# Mutating a nanobody against an archaeal nucleotidyltransferase domain

The target is a nucleotidyltransferase domain-containing protein from an archaeon. Its site spans a helix with acidic and hydrophobic side chains, neighbouring strands and an aromatic patch.

Target sequence: MSEKIKEVILDTARKYNVEVEKIILFGSRAKGDHKKGSDWDIMVVTKNEIRNEDEDKFWMEIDKKLVELGIIPELIVVPKEIFEKHKRPAYVFYYAEKEGTVLYQD

Starting nanobody, 117 residues: EVQLVESGGGLVQPGGSLRLSCVGSGRGVNKYFMGWYRQAPGQEPEFLARISRRSDTLYADSVKGRFTISRDLAKSTVYLQMDYLKPEDTAVYYCNAQDRRFGDKAWGQGTQVTVSS

The predicted pose of the binder on its target:
Amino acid sequence: MSEKIKEVILDTARKYNVEVEKIILFGSRAKGDHKKGSDWDIMVVTKNEIRNEDEDKFWMEIDKKLVELGIIPELIVVPKEIFEKHKRPAYVFYYAEKEGTVLYQD
Amino acid sequence: EVQLVESGGGLVQPGGSLRLSCVGSGRGVNKYFMGWYRQAPGQEPEFLARISRRSDTLYADSVKGRFTISRDLAKSTVYLQMDYLKPEDTAVYYCNAQDRRFGDKAWGQGTQVTVSS
């Protein structure tokens, strides 16, 4: 499953000319204590901001393709600048980096 | 913080229609992606539909062609129009809000839909 998630995201990123910095699986799926059919918490860190006209479409296309794989994704798409500035316990980025499994790193 | 309240559930005969509403309140509710999920007793939750801030839509294959998601930004409300209802559509229906960047999310408390002859 994790390899298919990575493929969907990277293929979609190529379509939209989006450079992916890394992909993180986090939450209960990363810790191995999830129930069957639980949410898949997925973070896509992009190198740069996505163009305004593309960002919602990029998110929605990944969401659609992951649903077609038979999972319920909890998808976050965030630029590296925002991710790095907000790596604090008040933000999900701290927990994704601390507890997550890196599926892809450029 | 966003709060969500679903309404419009009830008892309906097979082949019938029902329209669910989800009213959002709180800071910046209209910037969220909104979705509908359902859960029947003893089953895993099922994704049904999602609508973006710009009204792009996505449907699960199980409901495509029968269910329609829409939103009214002025009323901070999302709708799920459900047509040609079947007994297997019986479930508690949940509205969900997701922020695409920071991962903020909210769920409503659910509304019961029962399809029975």

Numbering runs sequentially along each chain, with no antibody scheme. All structures and binding changes are computed, and none is confirmed by measurement. Each round mutates the reference, the best design so far.

## 1. R100E

The binder's Arg100, in CDR3, lies against the target's Trp59 and forms salt bridges with Glu55 and Asp56. Does R100E improve predicted binding?

No, it stays about the same, and the reference stands. Glutamate keeps the Trp59 contact and a backbone hydrogen bond to the target's Val77, despite facing like charges. The salt bridges seem dispensable.

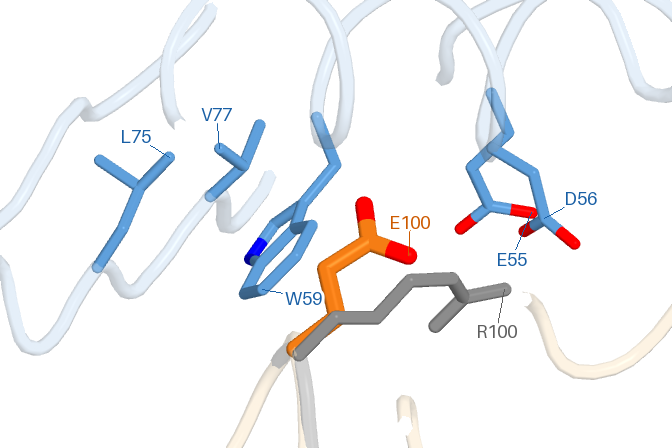
R100E near target Glu55, Asp56 and Trp59, with the old side chain gray, the new orange and target residues blue. Each close-up shows one of several predicted models, with close polar atoms joined by dashes; the text follows the consensus of the predictions, so the two can differ.

## 2. F102G

The binder's Phe102, in CDR3, nestles among the target's Ile82, His86, Tyr91 and Phe93. Is predicted binding up, down or flat after F102G?

Down, so phenylalanine stays. Glycine only grazes the target's Ile76 and Val92, probably leaving the aromatic patch uncovered.

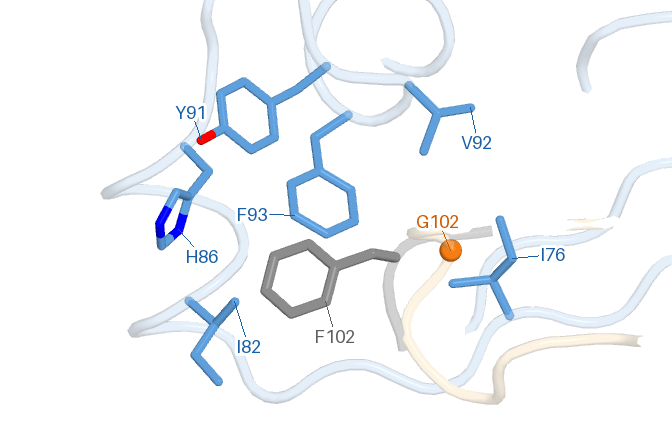
F102G with target Ile82, His86, Tyr91 and Phe93.

## 3. G103A

Next along CDR3, Gly103 brushes the target's Ile76. Would G103A give a better predicted binder?

No, a worse one, and it is dropped. Alanine gains contact with the target's Val92, which does not explain the loss. Perhaps the loop needs glycine's backbone freedom.

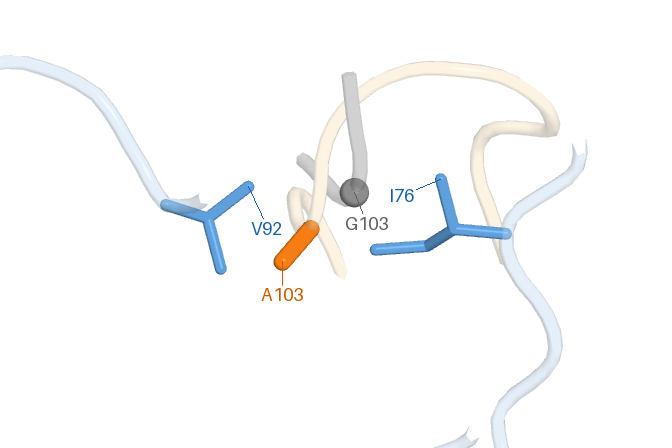
G103A with target Ile76 and Val92.

## 4. R100A

The binder's Arg100 still pairs with the target's Glu55 and Asp56 and touches Trp59. Does R100A improve predicted binding?

Yes, and this becomes the reference. Alanine keeps the Trp59 contact and the backbone bond to Val77, while the binder's Arg54 gains contact with the target's Asp56. Since glutamate brought no gain, a small, neutral side chain may simply fit more easily than a long, charged one.

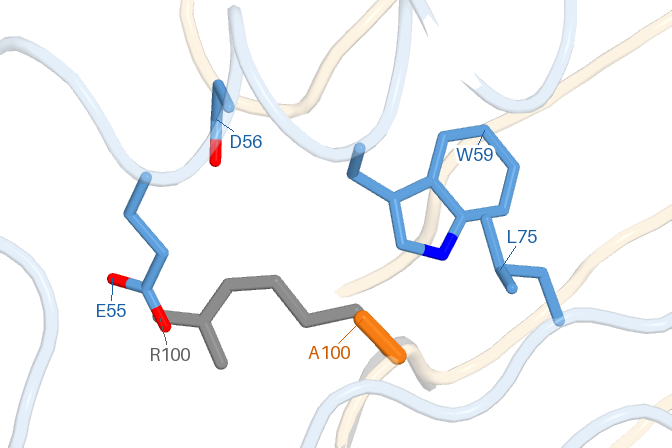
R100A with target Glu55, Asp56 and Trp59.

## 5. F102W

The binder's Phe102 sits against the target's Ile82, His86, Tyr91 and Phe93. Which way does F102W move predicted binding?

Up, and the reference now carries R100A+F102W. Tryptophan has the same partners, and its larger ring system probably covers them more fully.

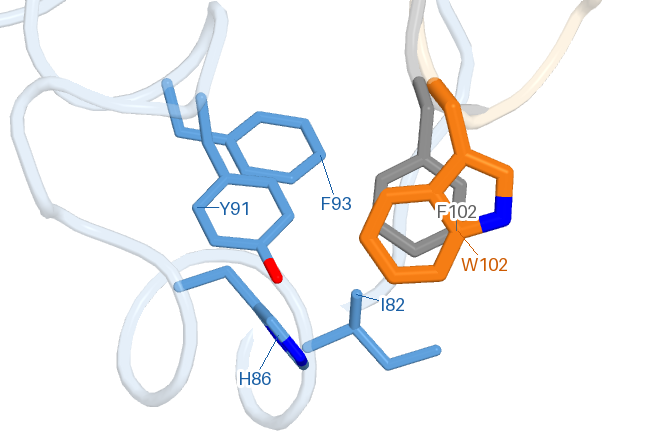
F102W with target Ile82, His86, Tyr91 and Phe93.

## 6. W102L

The binder's Trp102 now occupies that aromatic patch. Would W102L be expected to give a better binder?

No, a far worse one, so tryptophan stays. Leucine reaches only the target's Phe93, and the binder's Arg101 loses contact with Ile82. Being hydrophobic is apparently not enough without a broad, flat ring.

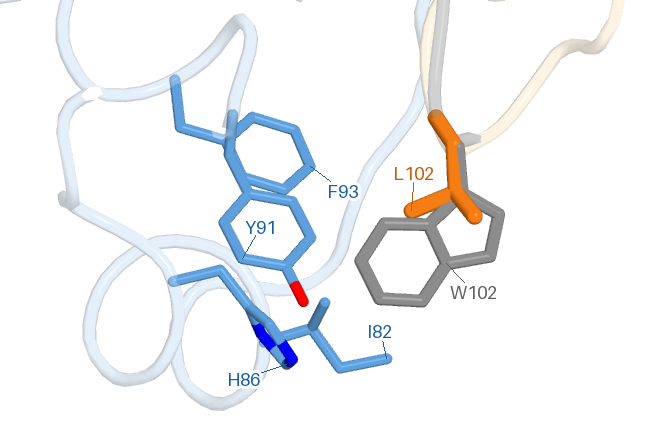
W102L with target Ile82, His86, Tyr91 and Phe93.

## 7. F33V

In CDR1, the binder's Phe33 rests on the target's Asp56, Trp59 and Met60. Does F33V strengthen modelled binding?

No, it weakens it, and the mutation is dropped. Valine keeps the same neighbours but probably fills the space less well. Elsewhere, some contacts appear and others vanish, suggesting that the binder shifts.

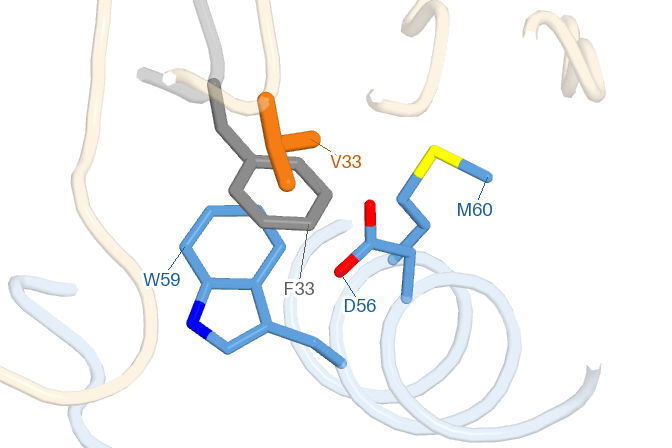
F33V with target Asp56, Trp59 and Met60.

## 8. R50Y

In CDR2, the binder's Arg50 lies along the target's Trp59 and Met60 and forms a salt bridge with Asp63. Is predicted binding up, down or flat after R50Y?

Far down, so arginine stays. Tyrosine keeps the packing but offers Asp63 a neutral hydrogen bond instead. The binder's Asp56 also ends up near the target's own Asp56. The lost charge pair and added repulsion likely both hurt.

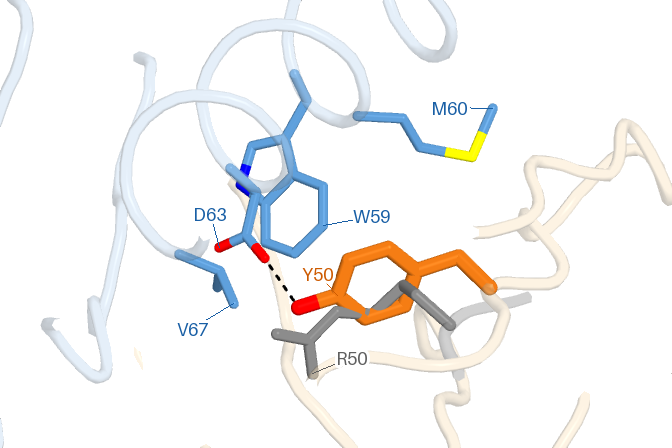
R50Y with target Trp59, Met60 and Asp63.

## 9. L58F

The binder's Leu58, in CDR2, touches the target's Lys64. Would L58F give a better predicted binder?

Yes, and the reference becomes R100A+F102W+L58F. Phenylalanine spreads over the target's Met60, Asp63, Lys64 and Val67, probably burying more of the helix's nonpolar surface.

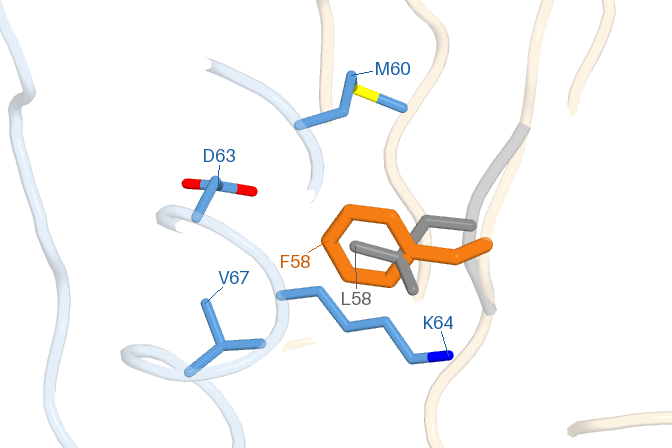
L58F with target Met60, Asp63, Lys64 and Val67.

## 10. K105L

The binder's Lys105, in CDR3, forms salt bridges with the target's Asp41 and Glu74. Does K105L improve predicted binding?

No, binding falls, and lysine stays. Leucine only skims Glu74, and the binder's Gln98 loses a hydrogen bond to the backbone of the target's Leu75. A nonpolar side chain probably suits this acidic spot poorly.

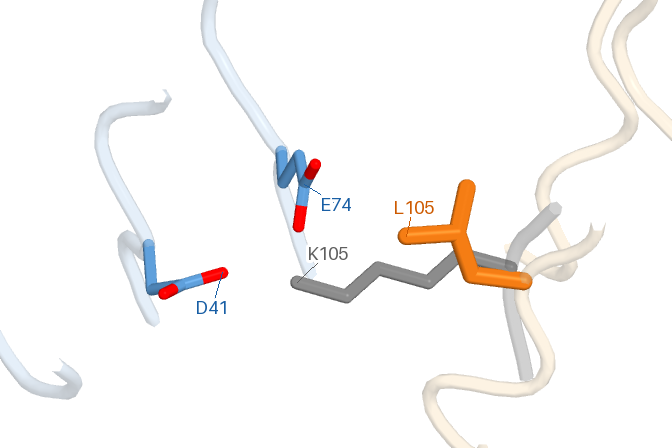
K105L with target Asp41 and Glu74.

## 11. S52A

The binder's Ser52, in CDR2, touches the target's Met60. Where does S52A take predicted binding?

It stays flat, and the reference is unchanged. Alanine touches both Met60 and Asp56 on the target, so the serine hydroxyl seems to add little.

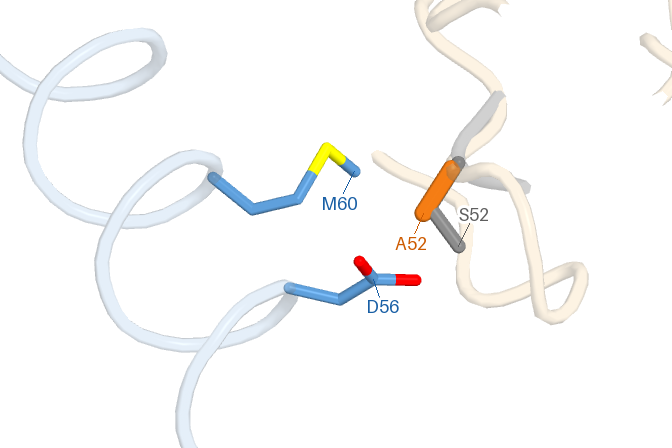
S52A with target Asp56 and Met60.

## 12. T57F

The binder's Thr57, in CDR2, makes only glancing contact with the target's Met60. Would T57F be expected to give a better binder?

No, an equivalent one, so threonine stays. Phenylalanine is just as marginal, probably because this position offers a ring little to lie on.

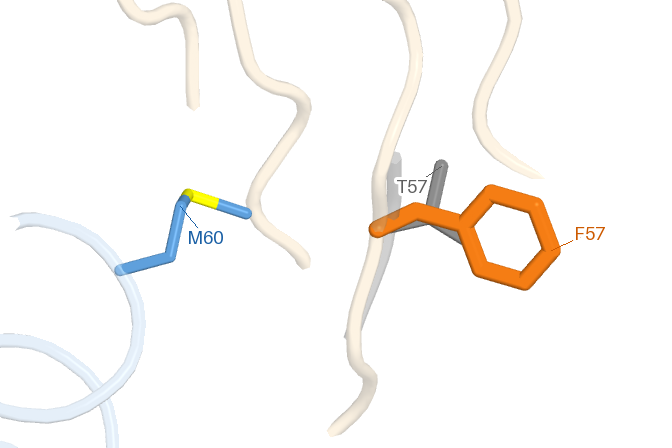
T57F with target Met60.

## 13. F33W

The binder's Phe33 still lies on the target's Asp56, Trp59 and Met60. Does F33W strengthen modelled binding?

No, it weakens it, and phenylalanine stays. Tryptophan keeps those partners, but the binder's Arg50 loses Trp59 and Met60, and its Ser52 loses Met60. With valine apparently too small and tryptophan crowding its neighbours, the space seems sized for phenylalanine.

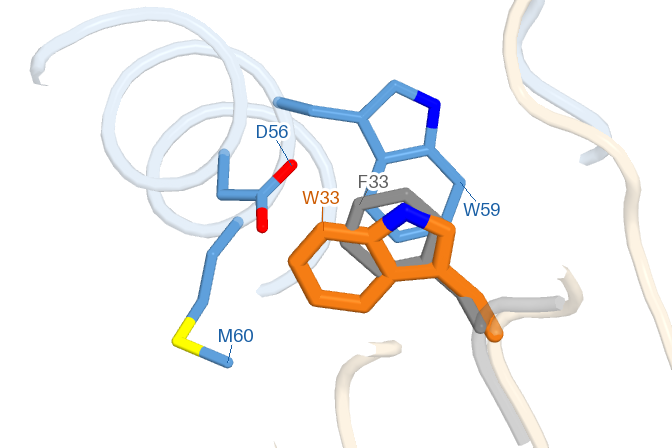
F33W with target Asp56, Trp59 and Met60.

## 14. W102Q

The binder's Trp102 covers the target's Ile82, His86, Tyr91 and Phe93. Is predicted binding up, down or flat after W102Q?

Down, and the reference stands. Like glycine, glutamine merely brushes the target's Ile76 and Val92, again suggesting that the patch needs a ring. The contacts do not explain why leucine fares worse still.

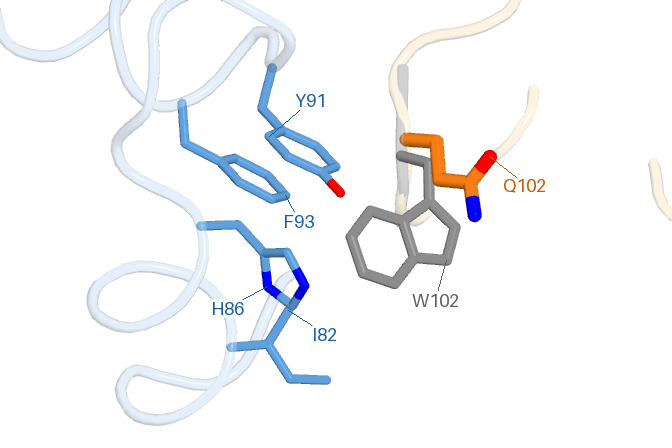
W102Q with target Ile82, His86, Tyr91 and Phe93.

## 15. N96Y

At the base of CDR3, Asn96 grazes the target's Glu74. Would N96Y give a better predicted binder?

No, a worse one, and it is dropped. Tyrosine comes no further into contact, while the binder's Trp107 loses the target's Ile72. The added bulk may disturb the neighbouring framework.

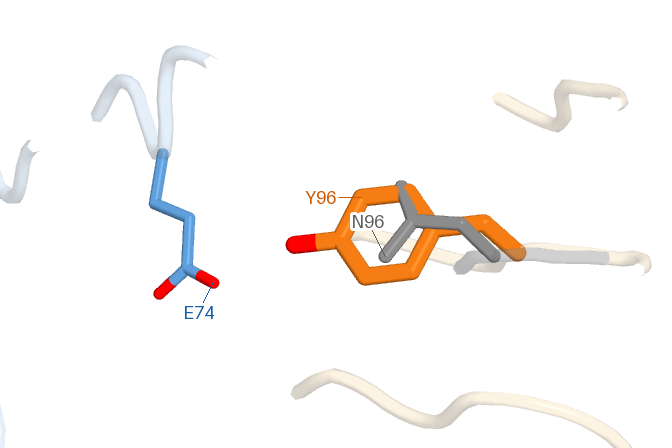
N96Y with target Glu74.

## 16. K105N

The binder's Lys105 still pairs with the target's Asp41 and Glu74. Does K105N improve predicted binding?

No, it stays about the same, and lysine is kept. Asparagine gives up the salt bridges but hydrogen-bonds to Glu74. Set beside leucine's decline, this suggests that a polar partner matters more than a full charge.

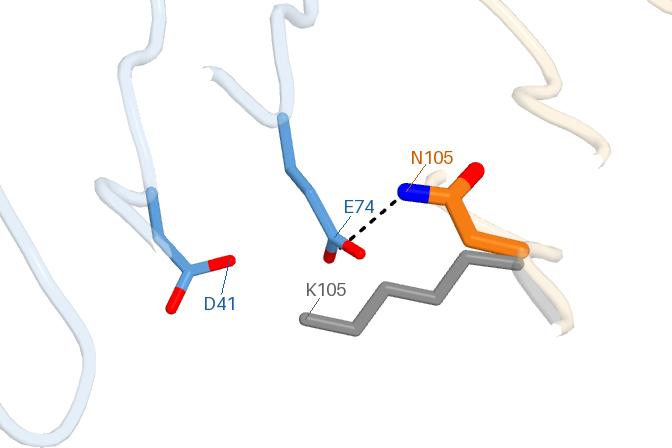
K105N with target Asp41 and Glu74.

## 17. R53S

The binder's Arg53, in CDR2, forms salt bridges with the target's Glu55 and Asp56. Which way does R53S move predicted binding?

It stays flat, so the reference holds. Serine hardly reaches Asp56, and the binder's Ser52 loses the target's Met60. These salt bridges may add little, perhaps because the binder's Arg54 and Arg101 pair with the same acids.

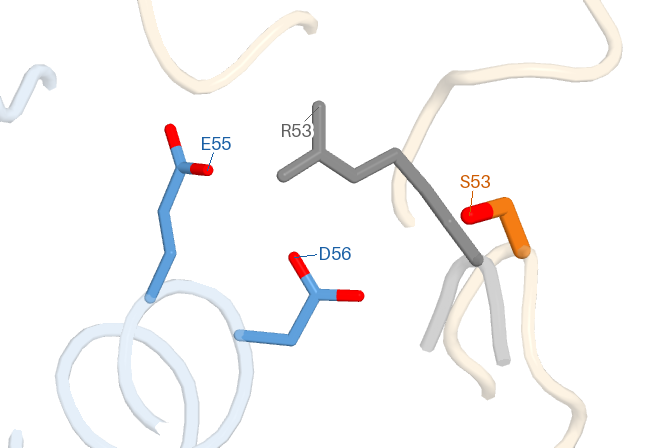
R53S with target Glu55 and Asp56.

## What the predictions favor

The best design carries L58F+R100A+F102W. It is predicted to bind far better than the start, with a confidently modelled interface.

Final sequence: EVQLVESGGGLVQPGGSLRLSCVGSGRGVNKYFMGWYRQAPGQEPEFLARISRRSDTFYADSVKGRFTISRDLAKSTVYLQMDYLKPEDTAVYYCNAQDARWGDKAWGQGTQVTVSS

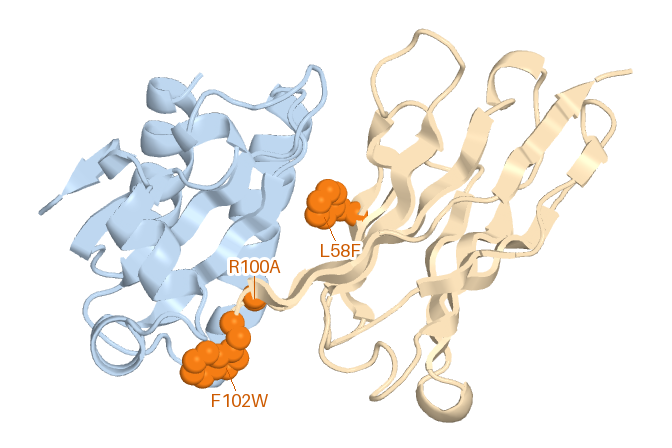
The final complex, target pale blue and binder pale orange, with side chains that differ from the start as orange spheres.

The predictions favor aromatic rings matched to the available space. Binder position 102 does best with tryptophan against the target's Ile82, His86, Tyr91 and Phe93. Phenylalanine suits position 58, along the helix from Met60 to Val67, and position 33, beside Trp59 and Met60.

Charge helps selectively in these models. Binder position 50 favors arginine opposite the target's Asp63, while 105 accepts lysine or asparagine facing Glu74. Position 100 prefers alanine, with its backbone bonded to the target's Val77. Positions 52, 53 and 57 tolerate the substitutions tried.

The predictions argue against a non-aromatic residue at 102, valine or tryptophan at 33, tyrosine at 50 or 96, leucine at 105, and even an added methyl group on the binder's Gly103.